# Editing an antibody against a Catenulispora acetyltransferase

The target is an acetyltransferase from Catenulispora: MSDVASGEVTVVDNKERHQYEAHLDGALAGVLTYTVRDGVAVLPHTGVQPRYEGRGIGGRLAKAALDDARAQDLKVAPWCPFIAAYIEKNPEYADLVVAD

The starting antibody Fv, with its heavy and light chains each numbered sequentially: VH: EVKLHQSGAELVNPGASVKISCKAPGYKSDDKTMEWVKQRPGHGLEWIGEINLDIGRTNYNEKFKDKATFTADTSSNTAYMQLSSLTSDDSAVYYCAKNSFYYWGQGTTVTVSS VL: DIELTQSPSSMYASLGERVTITCKASQDIKYFINWFQQKPGKSPKTLIYHTDLLLDGVPSRFSGSGSGQDYSLIISSLEFEDMGIYYCLQYFRRPLTFGGGTKLELK

Predicted starting complex, target first:
């Protein structure tokens, strides 16, 4: 019987800490931080722990944050360059971006 | 272990320019943003700005907007910072950092001759 | 720009002592703070991410806490290898800004 490696990434919104959290095997693998002001979700920071890099975790965090912003009728301010690059590569989110 | 490798020390004349490189071998990061930091003896750490290596987007600290210019070579995973119109105030150790400052380069000392 | 004021600017402490270094922001930075250690002649090393997330390979004697404008780095029992300069960094707003540093020396 082969071992099944757990690879399921779960993204949760930690509203107390103002961050989306990616969890893998019960460990916090990455975060995407936010603050909401005046109908805008400001996205200043994304970080993925080194041992979890290269697994698309940053993209999972970005997708979760952008989909939730749309669902909440929020615009986004992608201060984090990663999120800015993600939106450029996924232009379906371009309508969410406010001018700086 | 990811190591950022910076170009070597520079001794330069006032008014000249210098270009510092920072290479990230094994660049499999979800976030390809490179940060640049200045440290002068006794002056602590100052954020110069950042560049995203995927799309070339930059953010500059206004203090350094006319001093530093960021570029990148995506094919070599290398970021560059050019410092122009050098004065003695530009003599410092310059660091690159990535993944939200999780990794730091070894530093590049720039000395502007008097 | 958001100003970070670190306290103390320098201190002496004994091995095994509990050490607290503080960082006060000029406005609410909502947990967007990192802590770094720098030893003489070396690059900074990140210890704490986002107020209290301890990075891999950082000893468990290090911890972070705080909220709003007031944040702390704590060393529960000082070791010889903990000597150096400690910095906080806020990333709530651009430009990113560092605290002035705290030099920790063996008593």
């Amino acid at each position: 019987m082969s071992d099944v490696a757990s690879g399921e990434v779960t993204v949760v919104d930690n509203k107390e800490r103002h961050q989306y959290e990616a969890h893998l095997d019960g460990a916090l693998a990455g975060v995407l931080t936010y603050t909401v002001r005046d109908g805008v979700a400001v996205l200043p920071h994304t970080g993925v722990q080194p041992r979890y890099e290269g697994r698309g975790i940053g993209g999972r965090l970005a997708k979760a944050a952008l989909d939730d912003a749309r669902a909440q009728d929020l615009k986004v301010a992608p201060w984090c360059p990663f999120i800015a690059a993600y939106i450029e590569k996924n232009p379906e989110y371009a309508d969410l971006v406010v001018a700086d | 272990e990811v190591k950022l490798h910076q170009s070597g020390a520079e001794l330069v004349n006032p008014g000249a320019s210098v270009k510092i490189s920072c290479k990230a071998p094994g660049y499999k990061s979800d976030d390809k943003t490179m940060e640049w930091v200045k440290q002068r003896p006794g002056h602590g750490l100052e954020w110069i700005g950042e560049i995203n290596l995927d799309i070339g987007r930059t953010n500059y600290n206004e203090k350094f907007k006319d001093k530093a210019t960021f570029t990148a070579d995506t094919s070599s995973n290398t970021a560059y910072m050019q410092l122009s119109s050098l004065t003695s105030d530009d003599s410092a150790v310059y660091y690159c950092a990535k993944n939200s400052f999780y990794y730091w380069g070894q530093g590049t000392t720039v000395t502007v001759s008097s | 720009d958001i100003e970070l004021t670190q306290s103390p600017s320098s201190m002496y402490a004994s091995l095994g002592e509990r050490v607290t270094i503080t960082c006060k922001a000029s406005q609410d930075i909502k947990y967007f703070i990192n802590w770094f250690q720098q030893k003489p002649g070396k690059s900074p090393k990140t210890l704490i991410y986002h107020t209290d997330l301890l990075l891999d390979g950082v000893p468990s004697r290090f911890s972070g806490s705080g909220s709003g404008q007031d944040y702390s780095l704590i060393i529960s029992s000082l070791e010889f290898e903990d000597m150096g300069i400690y910095y906080c960094l806020q990333y709530f707003r651009r430009p990113l800004t560092f605290g002035g540093g705290t030099k920790l020396e063996l008593k």

Nothing here was measured in an experiment; all structures and effects on binding are computational predictions.

1. Heavy T33Y is predicted to be deleterious. In the baseline, which for now is the starting design, this CDR-H1 threonine rests against Pro81 on a target helix. The mutant cannot be placed on the target with confidence, so its contacts are unknown. A tyrosine ring may simply be too large for the space.

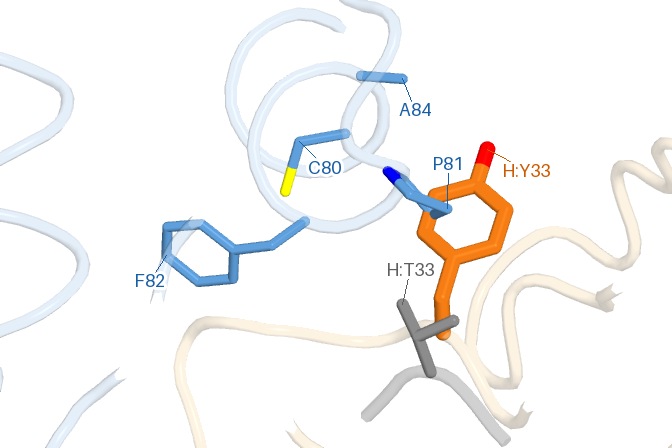
Heavy T33Y, laid onto the earlier design's pose near target Pro81 and Phe82, with the old side chain in gray, the new one in orange and target residues in blue. The close-ups each come from a single predicted structure, whose polar contacts are dashed; some don't hold up in repeat predictions, and the text doesn't count them.

2. Light Y49L and H50Y together are inferior by the score. Framework Tyr49 lies against target Val31 and His45 and hydrogen bonds to His45 and the Gly47 backbone, while His50 in CDR-L2 hydrogen bonds to target Gln19. This mutant also lacks a reliable pose. Leucine cannot supply the tyrosine's hydroxyl, and tyrosine is bulkier than histidine, but either edit could be responsible.

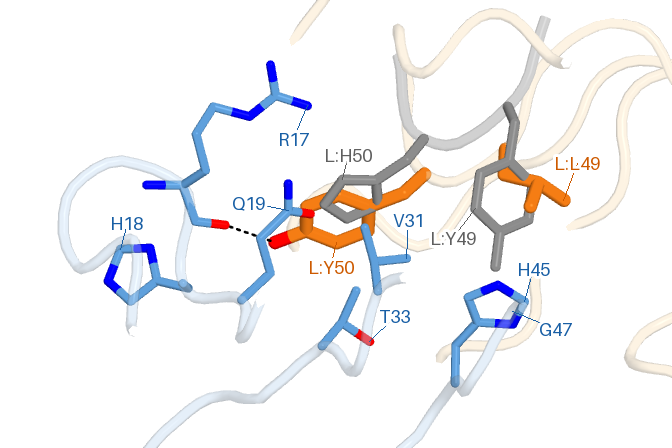
Light Y49L and H50Y near target Gln19, Val31, His45 and Gly47.

3. Heavy N52G is predicted to be neutral. The CDR-H2 asparagine touches target Pro81, whereas glycine makes no consistent contact. Removing the side chain at no evident cost suggests that this contact contributes little. The baseline keeps Asn52.

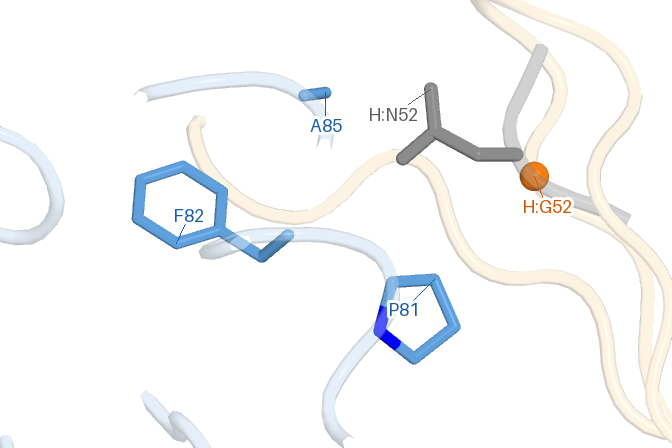
Heavy N52G beside target Pro81, Phe82 and Ala85.

4. The mutant combining heavy D30E and Y102F is superior by the score. In CDR-H1, Asp30 touches target Val48 and Gly58 and hydrogen bonds to the backbone of Ile57 and Gly58. Glu30 extends that bonding to Gly59 and lies against Gly56, Gly58 and Phe82. Target residues 57 to 59 begin a helix, where exposed backbone NH groups welcome a carboxylate, and the longer side chain plausibly reaches them better.

In CDR-H3, Phe102 keeps the tyrosine's contact with target Pro50 and adds Val48 and Gln49. Nearby, heavy Tyr103 gains a hydrogen bond to target Glu53. The credit cannot be divided between the edits, and both enter the baseline.

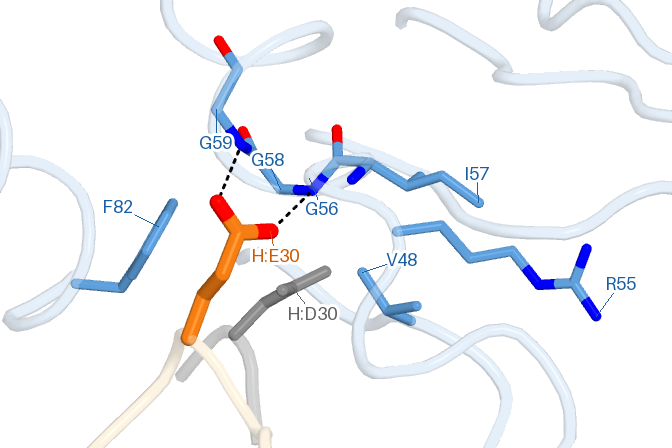
Heavy D30E with target Gly56, Ile57, Gly58, Gly59 and Phe82.

5. With heavy E50S, the prediction is deleterious. Glu50 in CDR-H2 leans on target Pro81, which the shorter serine only grazes. Elsewhere, heavy Ile55 loses target Ala84, light Arg94 trades its hydrogen bond to the Pro44 backbone for contact with Trp79, and the light Leu54 backbone gains a bond to Gln49. Glutamate's length may help seat this part of the interface.

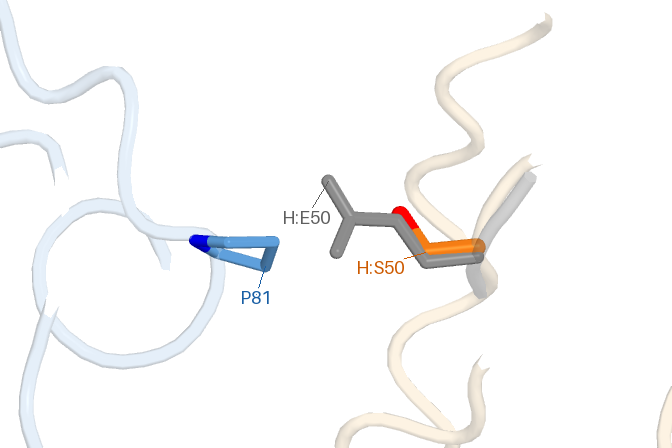
Heavy E50S next to target Pro81.

6. Heavy D31N comes out inferior by the score. The CDR-H1 aspartate sits against target Phe82, and asparagine keeps that contact while adding a hydrogen bond to the backbone of target Thr46. The contacts therefore do not explain the result. Since the two side chains are nearly the same shape, the lost negative charge is a possible cause.

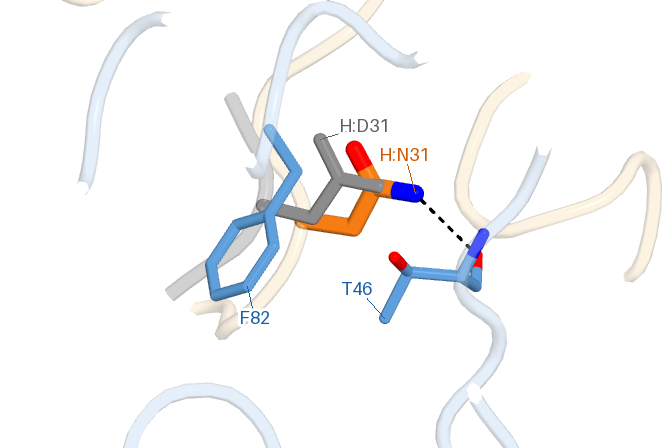
Heavy D31N near target Thr46 and Phe82.

7. Light D56G is predicted to be strongly deleterious. Asp56, at the end of CDR-L2, lies against Arg51 in a target loop and forms a salt bridge with it. Glycine has no lasting contact with the target. The size of the drop suggests an important charge pair, although glycine could also loosen the binder's backbone.

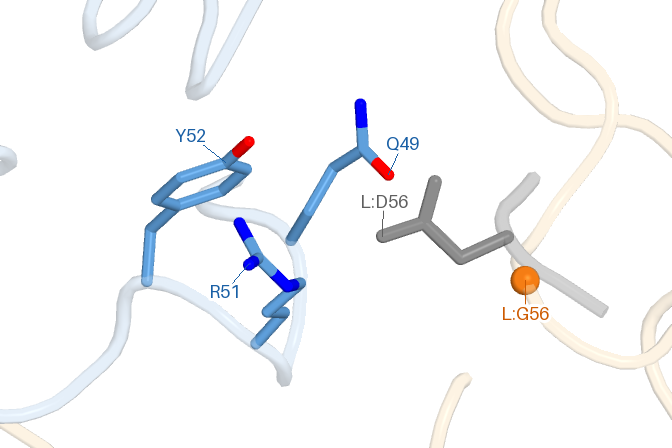
Light D56G beside target Gln49, Arg51 and Tyr52.

8. By the score, light Y91I is superior. This CDR-L3 position touches His45 on a target strand whether it holds tyrosine or isoleucine, so the contacts offer no clear reason. The smaller side chain might fit more easily among its present neighbours. Ile91 joins the baseline.

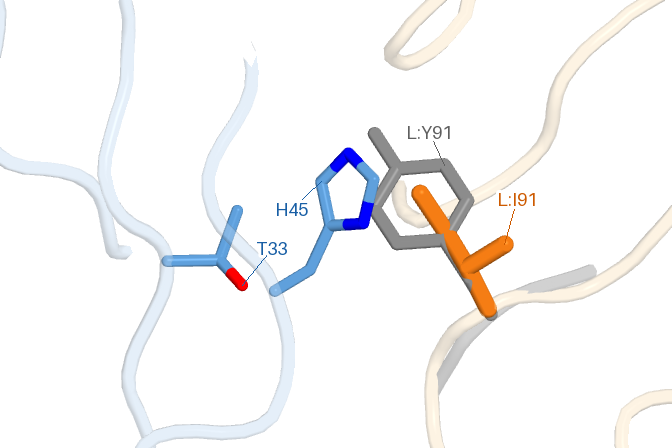
Light Y91I near target Thr33 and His45.

9. Light D52E is far inferior by the score. Both acids form a salt bridge from CDR-L2 to target Arg17, but the mutant loses a hydrogen bond between that arginine and the backbone of light His50. The extra methylene may hold Arg17 where it can no longer reach both partners. Preserving a charge does not guarantee preserving the geometry around it.

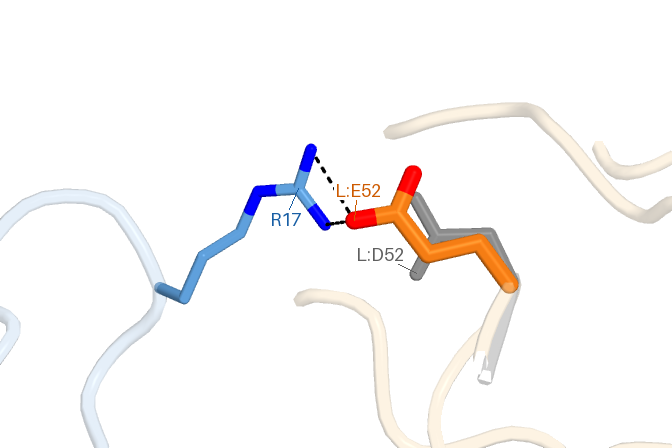
Light D52E with target Arg17.

10. Heavy D54E paired with light I91M is predicted to be deleterious, though with some doubt. In CDR-H2, Glu54 touches target Lys89 and forms a salt bridge with it, just as aspartate does. Met91 likewise keeps isoleucine's contact with target His45. Both new side chains are longer and more flexible without finding new partners, but the contacts single out neither edit. The baseline is unchanged.

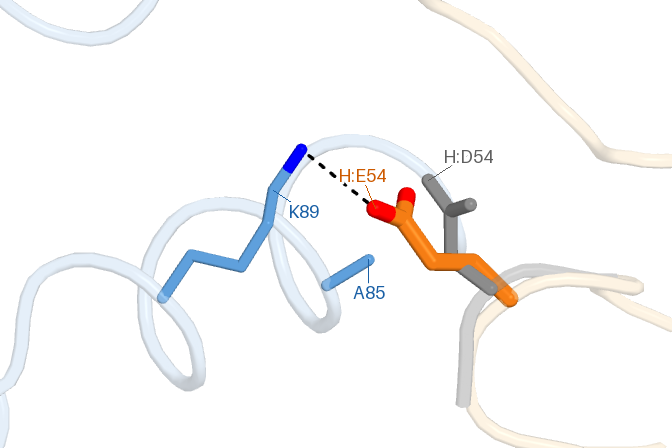
Heavy D54E near target Ala85 and Lys89.

11. Together, heavy N99S and light F32D are predicted to be beneficial. Asn99 in CDR-H3 hydrogen bonds to target Glu53 and the Val48 backbone, while serine makes no regular contact. Phe32 in CDR-L1 spreads across target His18, Thr33, Thr35 and Pro44, while aspartate touches only Thr33 and hydrogen bonds to it.

Around them, light Phe92 gains target Pro44 and Trp79, and light Leu53 gains Val31. A few other contacts disappear, including heavy Asn52 with Pro81. The smaller side chains may let neighbouring loops settle differently, though neither edit is tested alone. Both are carried into the baseline.

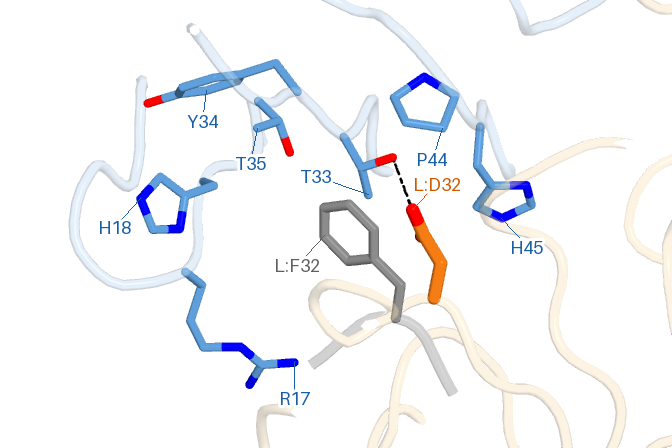
Light F32D near target His18, Thr33, Thr35 and Pro44.

12. The mutant with heavy T33I and I55V is inferior by the score. Ile33 keeps threonine's contact with target Pro81. In CDR-H2, Ile55 covers Ala85 and Glu88 on the same helix, but valine merely brushes Glu88. Heavy Arg57 also leaves target Ala84 and forms a salt bridge with Glu88. Thinner coverage of the helix is a plausible cost, although the larger, nonpolar residue at heavy 33 could also be responsible.

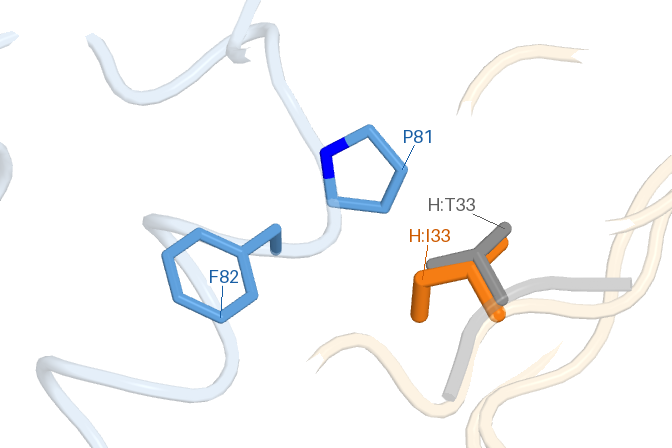
Heavy T33I beside target Pro81 and Phe82.

13. For heavy E30V, the predicted effect is strongly deleterious. Valine still touches target Phe82 but loses glutamate's contacts with Gly56 and Gly58 and its hydrogen bonds to the backbone of Ile57, Gly58 and Gly59. Small shifts elsewhere do not compensate. This single edit supports the idea that the start of that helix needs a hydrogen bond acceptor, a role aspartate and glutamate can fill and valine cannot.

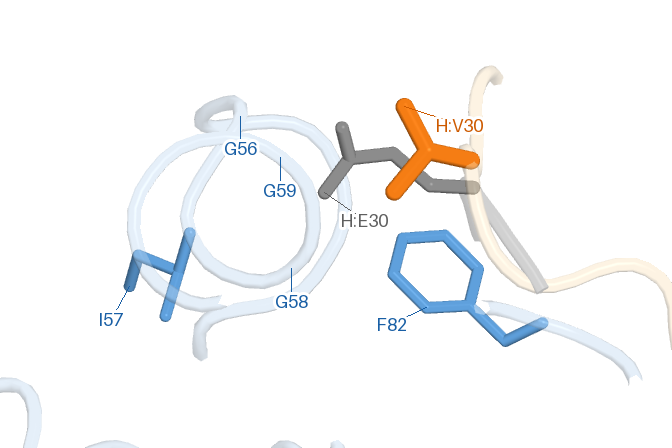
Heavy E30V with target Gly56, Ile57, Gly58, Gly59 and Phe82.

14. Light R93L is predicted to be deleterious. Either side chain reaches from CDR-L3 to Trp79 in a target loop. Light Arg94 regains its bond to the Pro44 backbone, but heavy Tyr103, light His50 and light Leu53 lose contact with target Glu53, Thr33 and Val31, respectively. Arginine's long, charged side chain may suit the indole ring better, or the cost may lie in those distant shifts.

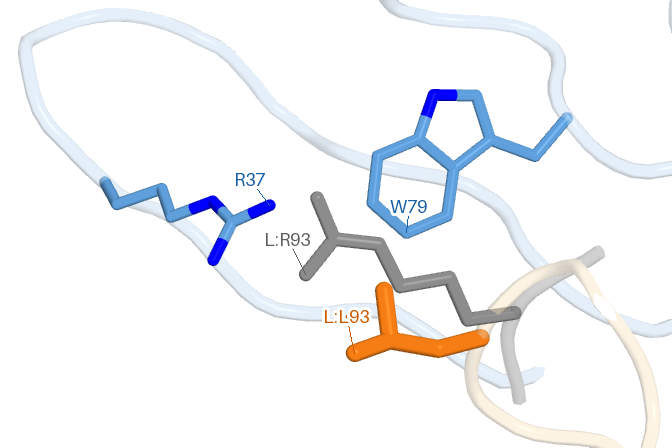
Light R93L near target Arg37 and Trp79.

15. Heavy D31T proves far inferior by the score. Threonine keeps target Phe82 and adds Thr46, but neighbouring heavy Glu30 shifts. It loses its contact with target Gly58 and its bond to Gly59, and gains bonds to the backbone of Arg55 and Gly56. Both replacements tried for Asp31 remove its charge, and threonine's branched shape may add to the cost by drawing Glu30 away from the helix.

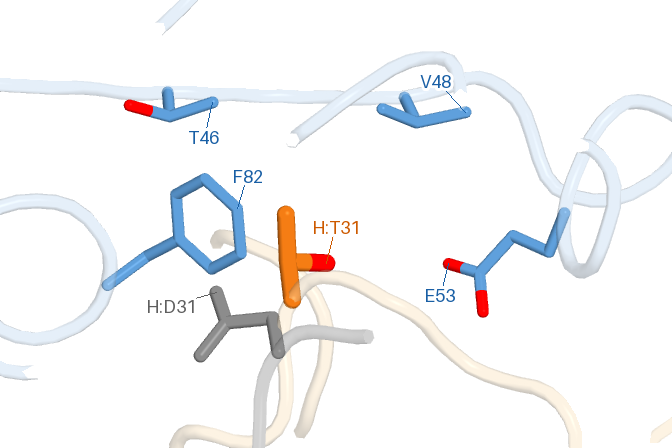
Heavy D31T near target Thr46, Val48, Glu53 and Phe82.

16. Light I91Y, which restores the original residue, is superior by the score. Position 91 still touches target His45. Light Tyr49 now hydrogen bonds to His45, heavy Ile55 regains Ala84, and heavy Phe102 trades Gly47 for Gln49. Hydrogen bonds from heavy Ser100 to the target's Thr46 backbone and from light Asp32 to target Thr33 are lost.

The reversal of mutant 8 suggests that context matters. The baseline has since acquired heavy N99S and light F32D, and losing the Phe32 ring may leave more room for tyrosine. Tyr91 is kept.

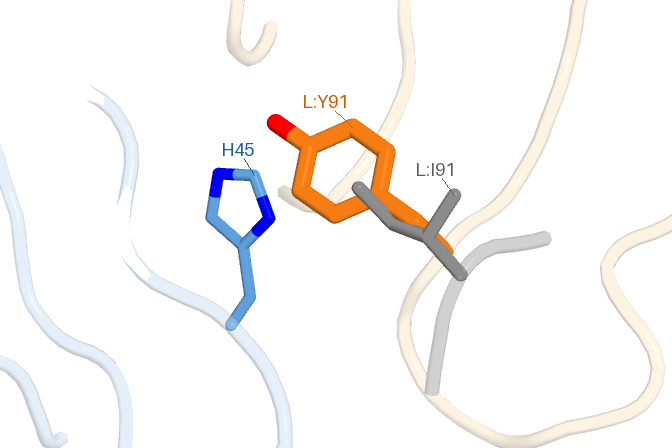
Light I91Y beside target His45.

This last mutant is the best design overall. It differs from the start by heavy D30E, N99S and Y102F and light F32D, is far superior to it by the score, and has a confidently predicted interface.

Its sequence is: VH: EVKLHQSGAELVNPGASVKISCKAPGYKSEDKTMEWVKQRPGHGLEWIGEINLDIGRTNYNEKFKDKATFTADTSSNTAYMQLSSLTSDDSAVYYCAKSSFFYWGQGTTVTVSS VL: DIELTQSPSSMYASLGERVTITCKASQDIKYDINWFQQKPGKSPKTLIYHTDLLLDGVPSRFSGSGSGQDYSLIISSLEFEDMGIYYCLQYFRRPLTFGGGTKLELK

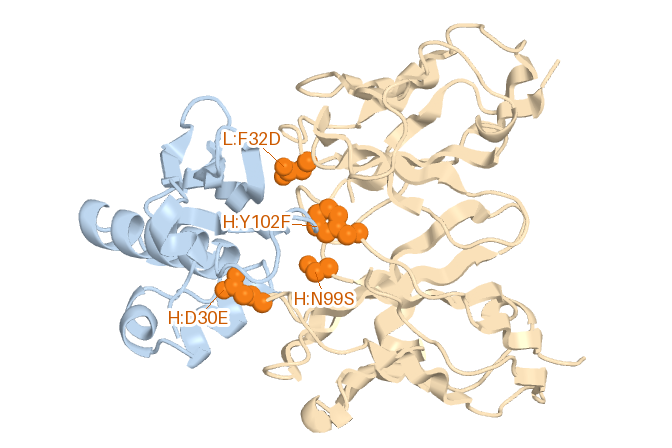
The final complex, with the target in pale blue, the binder in pale orange and side chains that differ from the start as orange spheres.

For this target, the predictions favor well-placed acids. The clearest cases are glutamate at heavy 30, facing the backbone of target Ile57 to Gly59, aspartate at heavy 31 beside Phe82, and aspartate at light 56, paired with Arg51. Aspartate is also preferred to glutamate at light 52, although its bridge to target Arg17 is not evident in the final model. Heavy Asp54 pairs with target Lys89.

Around these charges, the favored design covers the target helix from Pro81 to Glu88 with heavy Thr33, Glu50 and Ile55. It sets the aromatic rings of heavy Phe102 and Tyr103 against target Pro50, and those of light Tyr49 and Tyr91 against His45, with light His50 bonding to Gln19. Small residues at heavy 99 and light 32 are favored as a pair, and the best choice at light 91 appears to depend on its surroundings.

The predictions argue against neutralizing heavy 30, heavy 31 or light 56, lengthening light 52, putting a large ring at heavy 33, shortening heavy 50 to serine, or replacing light Arg93 with leucine. They also caution against judging an edit by its own contacts, since several mutants here keep or add contacts and still fare worse.